Client: The target is a GxxExxY protein from unclassified Gemmatimonadota: MSVPILAIDAERAIALADERAPATRLVHEHVTGRILAAFFAVHRELGHGFADAVYLRAIVLELASRGVQAEQDVPLGVFYKGRKVGTYAADLLVEGKVVLSIRTGPELNEGDRLRLLNCMRCSQAEVGMLLHFGPKPDFRRFLGRVVVEQGASDAGGRGARRDAHD

The starting nanobody, numbered sequentially: QVQLVESGGGSVQAGGSLRLSCAASGSGFIIDIMGWYRQAPGKQRELVAAIFSDGYTEYADFVKGRFTISRDNAKNTVYLQMNSLKPEDTAVYYCKALASDLLNDGVNYYYWGQGTQVTVSS

Consultant: Every structure and effect here is computed, with each verdict resting on how a model rates the interface.

Client: Take Gly28Ser/Tyr109Met in the nanobody. Gly28 shares a backbone hydrogen bond with target Pro22, while Tyr109 has no lasting contact.

Consultant: Predicted affinity is far lower, with no reliable binding arrangement. CDR1 may need glycine's flexibility, though either mutation could be responsible.

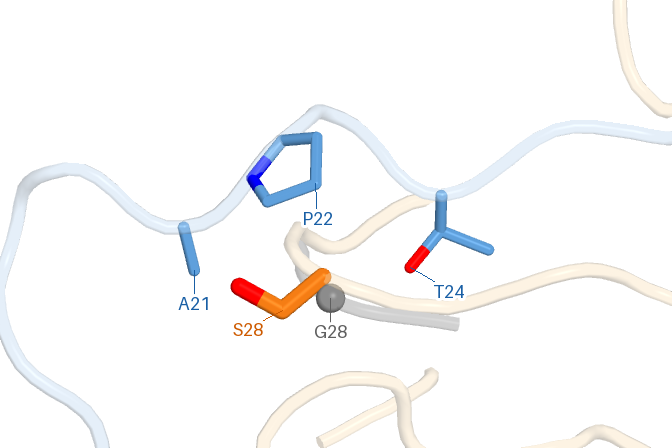
Gly28Ser overlaid near target Pro22 and Thr24, with old side chains gray, new ones orange and target residues blue. These views use one predicted model apiece and draw its polar contacts as dashes; the text goes by what most predictions agree on, which may be fewer bonds.

Client: What about Phe52Tyr/Asn108Thr? Phe52 rests on target Gly33, Leu36 and Ala37; Asn108 hydrogen-bonds to target Asp138 and the Phe139 backbone.

Consultant: The pair is predicted to diminish binding sharply. The model cannot place this candidate confidently, so no contacts explain why.

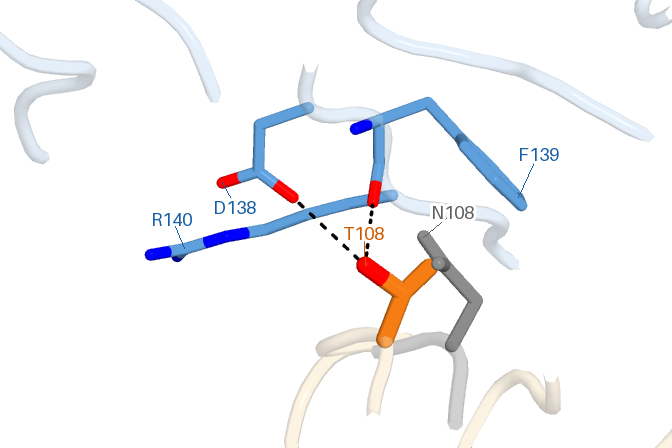
Asn108Thr beside target Asp138, Phe139 and Arg140.

Client: And Ile31Val/Ser53Gly? Ile31 lies along target Thr24, Arg25 and Leu26; Ser53 hydrogen-bonds to target Glu29, Thr32 and Gly33.

Consultant: Expect a weaker binder. The nanobody shifts, Val31 loses steady contact, Gly53 only grazes target Glu29, and CDR1 sheds hydrogen bonds. Trimming both side chains probably removes useful anchors.

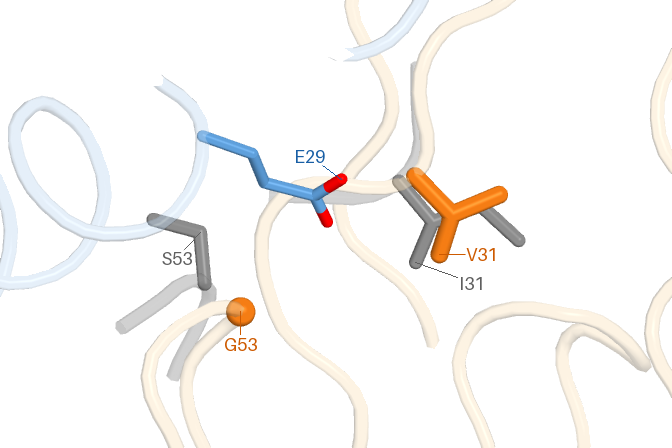
Ile31Val/Ser53Gly overlaid near target Glu29.

Client: How about Gly28Thr/Asp54Glu? Gly28 bonds to target Pro22, and Asp54 forms a salt bridge with target Arg34 and hydrogen-bonds to the nearby backbone.

Consultant: This is expected to be a much weaker binder, with no dependable placement. Glutamate keeps the charge but may overreach, or Gly28 may again resist replacement.

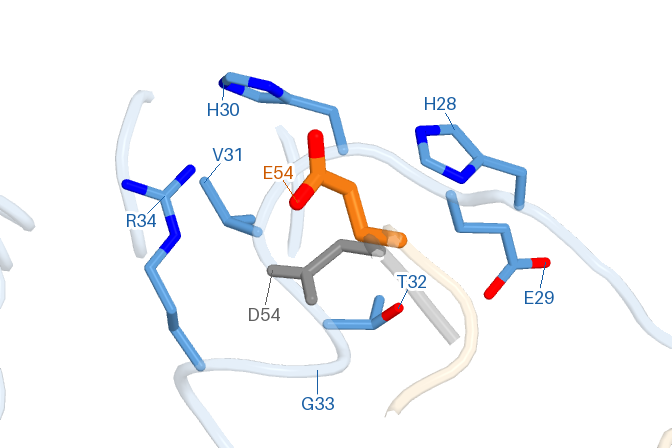
Asp54Glu overlaid near target Gly33 and Arg34.

Client: Phe52Gln alone? It replaces the ring covering target Gly33, Leu36 and Ala37.

Consultant: Predicted affinity falls steeply, and no convincing complex emerges. A flexible, polar amide probably covers this nonpolar helix face poorly.

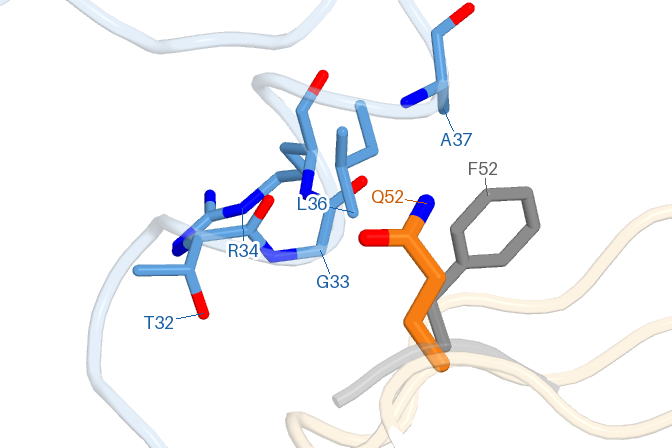
Phe52Gln overlaid near target Gly33, Leu36 and Ala37.

Client: Consider Ser27Ala/Phe52Tyr. Ser27 hydrogen-bonds through its backbone to target Thr24, and Phe52 sits on that same helix face.

Consultant: This is predicted to boost binding, and it becomes the template, the design later mutations build on. Tyr52 meets target Leu36, Ala37 and now Phe40, while Ala27 only brushes the target. The nanobody resettles, trading earlier hydrogen bonds for ones from its Ser25, Gly26 and Phe29 to the backbone of target Glu19, Ala21 and Thr24, respectively. Either the ring's new reach or the rearranged loop could help.

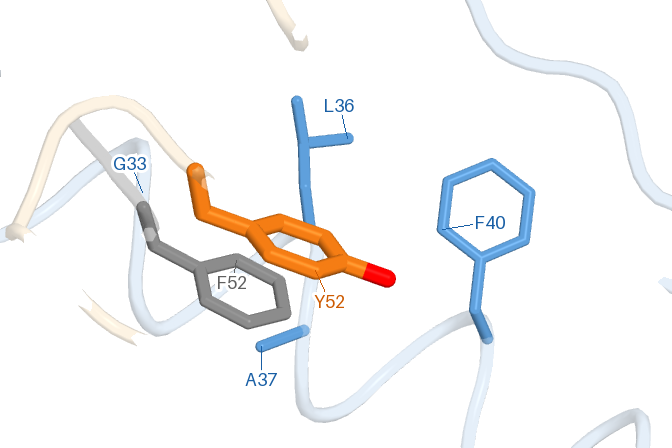
Phe52Tyr among target Leu36, Ala37 and Phe40.

Client: What does Val107Thr do? Val107, in CDR3, leans against target Arg140.

Consultant: Predicted affinity is lower. Thr107 still touches that arginine, but the nanobody moves and those newly gained hydrogen bonds disappear. A hydroxyl may suit arginine's hydrocarbon stem less than a methyl does.

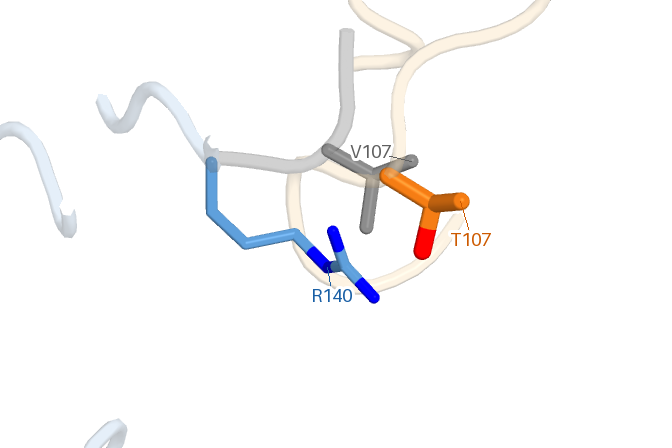
Val107Thr beside target Arg140.

Client: And Gly26Ser? Gly26 pairs its backbone with that of target Ala21.

Consultant: A much weaker binder is expected. Ser26 holds no steady contact, and despite new contacts elsewhere, the shifted nanobody loses bonds to target Glu19 and Thr24. Glycine probably permits a backbone shape that serine disfavors.

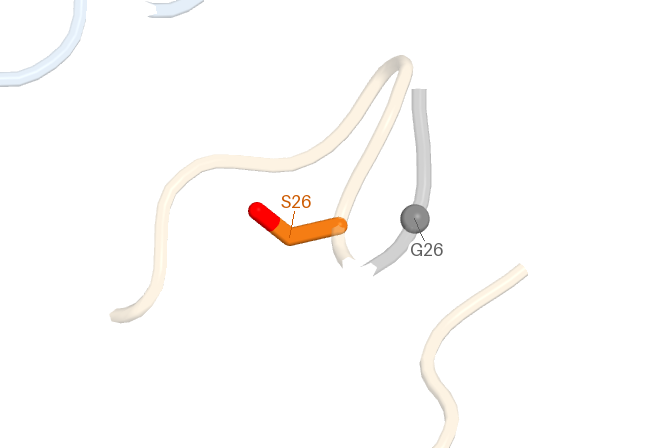
Gly26Ser overlaid, with no target residue close enough to draw.

Client: Now Asp32Tyr/Asp54Asn. Asp32 touches target Leu36 and Phe139 and pairs with Arg141; Asp54 pairs with target Arg34.

Consultant: Together they are predicted to diminish binding greatly, leaving no trustworthy arrangement. Both remove a negative charge facing arginine, a plausible cause, though their shares cannot be separated.

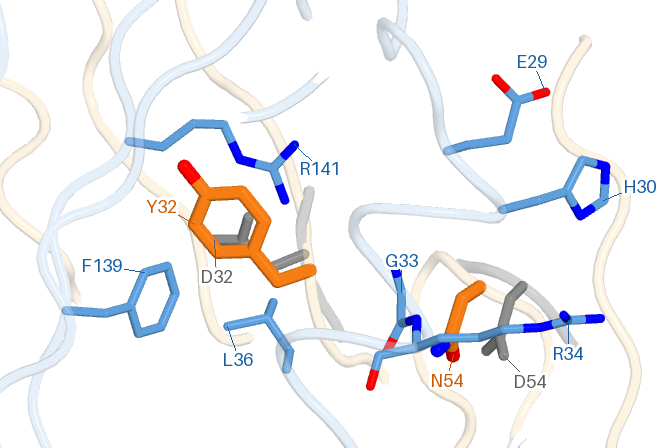
Asp32Tyr/Asp54Asn overlaid near target Arg34, Leu36 and Arg141.

Client: What of Ser53Phe? Ser53 nestles against target Leu26 and hydrogen-bonds to the backbone of target Glu29 and Gly33.

Consultant: Predicted affinity is much lower, and the placement is uncertain. Phenylalanine lacks the hydroxyl and is probably too bulky so near the helix backbone.

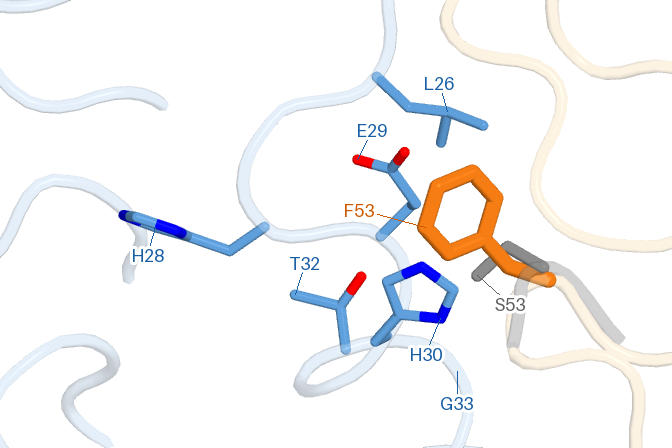
Ser53Phe overlaid near target Leu26, Glu29 and Gly33.

Client: Take Ile30Val/Asn108Thr. Ile30 contacts target Thr24, Leu26 and Arg141; Asn108 binds target Asp138 and Phe139.

Consultant: This candidate is expected to be a stronger binder and becomes the template. Both new residues keep their predecessors' partners, hydrogen bonds included, so the contacts don't explain the gain. Tyr52 and Thr108 fared badly together on the starting design yet coexist here, suggesting that their effect depends on the surrounding sequence.

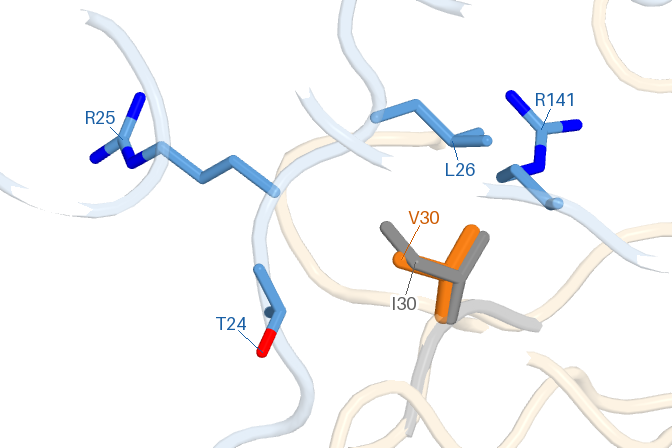
Ile30Val among target Thr24, Leu26 and Arg141.

Client: How about Asp101Ser? Asp101 has no persistent contact with the target.

Consultant: It is predicted to diminish binding markedly. Ser101 makes no steady contact either, but the nanobody shifts, losing hydrogen bonds to target Glu19, Ala21 and Thr24. The aspartate may shape CDR3 or complement the target's arginines from a distance.

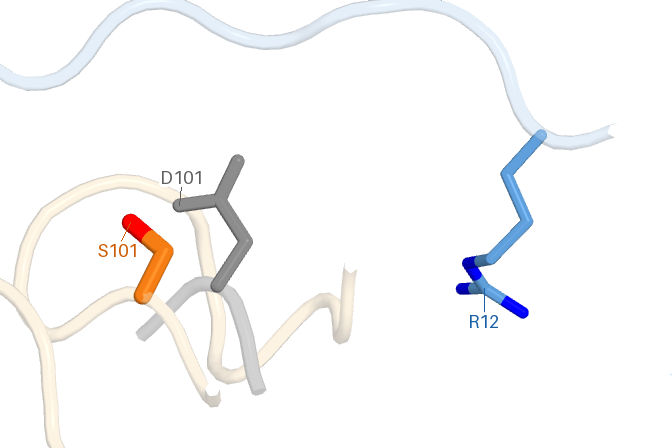
Asp101Ser near target Arg12.

Client: And Val107Lys, where valine lies against target Arg140?

Consultant: Predicted affinity is higher, making this the template. Lys107 stays against that arginine despite their like charges. Its long hydrocarbon stem may supply nonpolar contact that threonine could not, but the contacts alone don't account for the gain.

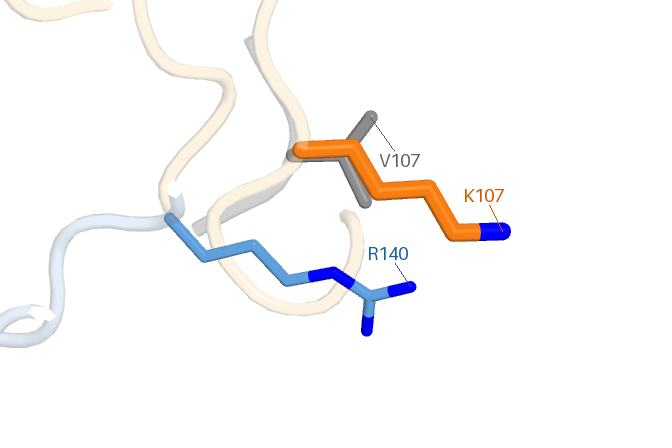
Val107Lys beside target Arg140.

Client: Consider Ile33Tyr/Ser53Tyr. Ile33 touches target Phe40, and Ser53 bonds to the backbone of target Glu29 and Gly33.

Consultant: Expect a far weaker binder, with no settled position on the target. Crowding at nanobody position 53 would fit the phenylalanine result, though Tyr33 may contribute.

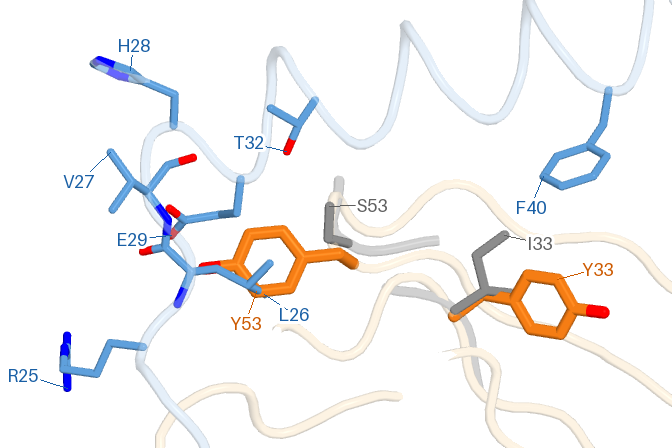
Ile33Tyr/Ser53Tyr overlaid near target Leu26, Glu29 and Phe40.

Client: What about Phe29Leu/Tyr52His? Phe29 shares a backbone hydrogen bond with target Thr24; Tyr52 covers target Leu36 and Ala37.

Consultant: Predicted affinity drops a long way, and no reliable complex forms. Histidine, like glutamine, may be too polar for that patch, while Leu29 could unsettle CDR1.

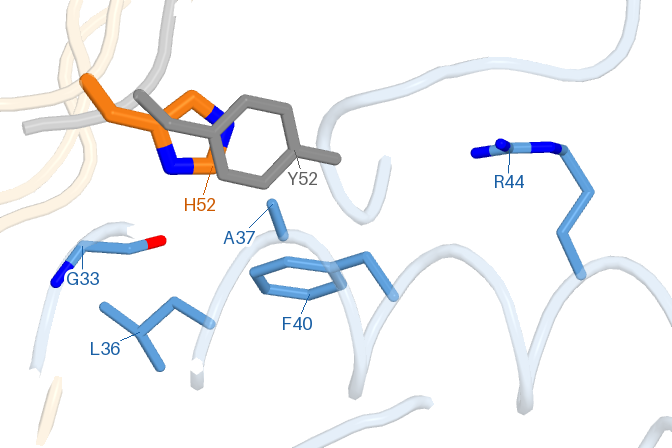
Tyr52His near target Leu36, Ala37 and Phe40.

Client: And Leu103Pro? Leu103 makes no consistent target contact.

Consultant: This is predicted to diminish binding severely. Pro103 also stays clear, but the nanobody repositions, and its Leu98 leaves target Phe40, among other changes. Proline's rigid backbone probably distorts CDR3.

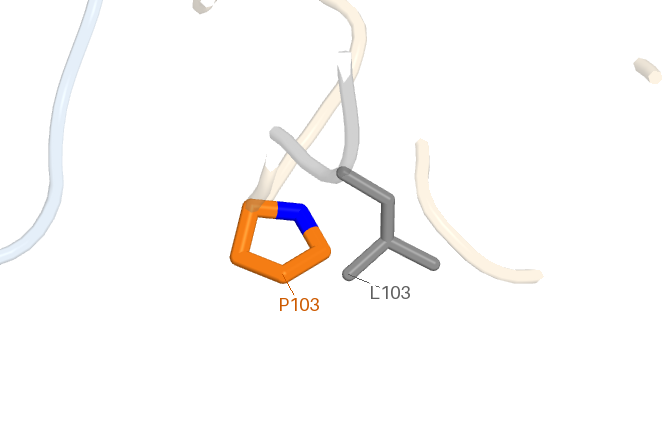
Leu103Pro overlaid, with no target residue near enough to draw.

Client: Take Val30Glu/Leu102Ile. Val30 meets target Thr24, Leu26 and Arg141; Leu102 meets target Thr24 and Leu143.

Consultant: The candidate is expected to be a much weaker binder. Glu30 gains a salt bridge with target Arg141, yet both new residues lose target Thr24, as does the nanobody's Phe29. The charge pair apparently cannot repay the looser hold on that loop.

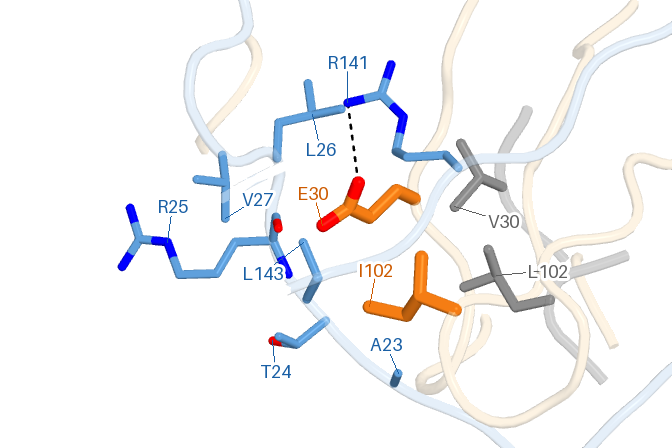
Val30Glu/Leu102Ile among target Thr24, Leu26, Arg141 and Leu143.

Client: How does Ser100Ile/Asp101Leu fare? Ser100 only skims target Phe139 and Arg141, and Asp101 has no steady partner.

Consultant: Predicted affinity is far lower, with no credible placement. Losing Asp101 again may be enough, though added bulk at position 100 could also interfere.

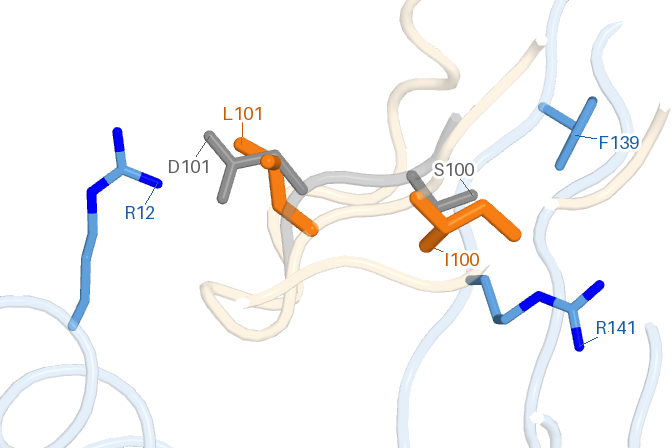
Ser100Ile/Asp101Leu overlaid near target Arg12, Phe139 and Arg141.

Client: Which design comes out best overall?

Consultant: The template carrying Ser27Ala/Ile30Val/Phe52Tyr/Val107Lys/Asn108Thr. Its predicted affinity is far higher than the starting design's, and its interface is modelled confidently.

Its sequence: QVQLVESGGGSVQAGGSLRLSCAASGAGFVIDIMGWYRQAPGKQRELVAAIYSDGYTEYADFVKGRFTISRDNAKNTVYLQMNSLKPEDTAVYYCKALASDLLNDGKTYYYWGQGTQVTVSS

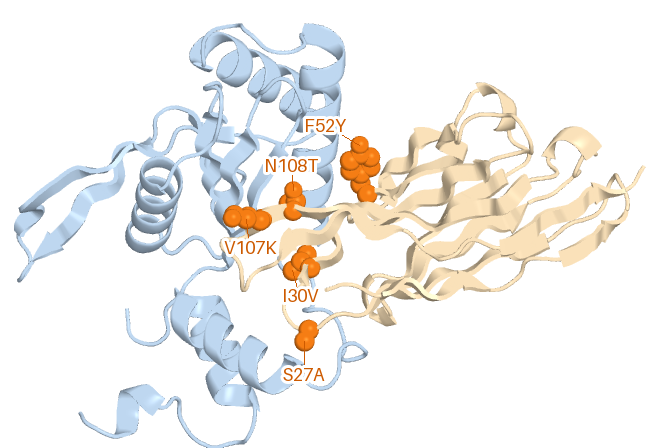
The whole final complex, with the target pale blue, the nanobody pale orange and side chains differing from the start as orange spheres.

Client: So what does this target want from a binder?

Consultant: Against the target's helix, the predictions favor phenylalanine or tyrosine at nanobody position 52 over Leu36 and Ala37, a small serine at 53 bonding to the backbone, and nonpolar Ile33 and Leu98 against Phe40. They favor keeping the nanobody's Asp32, Asp54 and Asp105, which face target Arg141, Arg34 and Arg113, respectively.

Along the target's loop, they favor backbone hydrogen bonds from CDR1, glycine at 26 and probably 28, and a branched nonpolar residue at 30. On the target's strand, they favor a compact hydrogen-bonding side chain at 108 for Asp138, and lysine over valine or threonine at 107 beside Arg140.

They disfavor bulk at nanobody position 53, glutamine and possibly histidine at 52, and stripping charges that face arginines. Replacing the nanobody's Asp101 or putting proline at 103 is also best avoided, even though neither position steadily touches the target.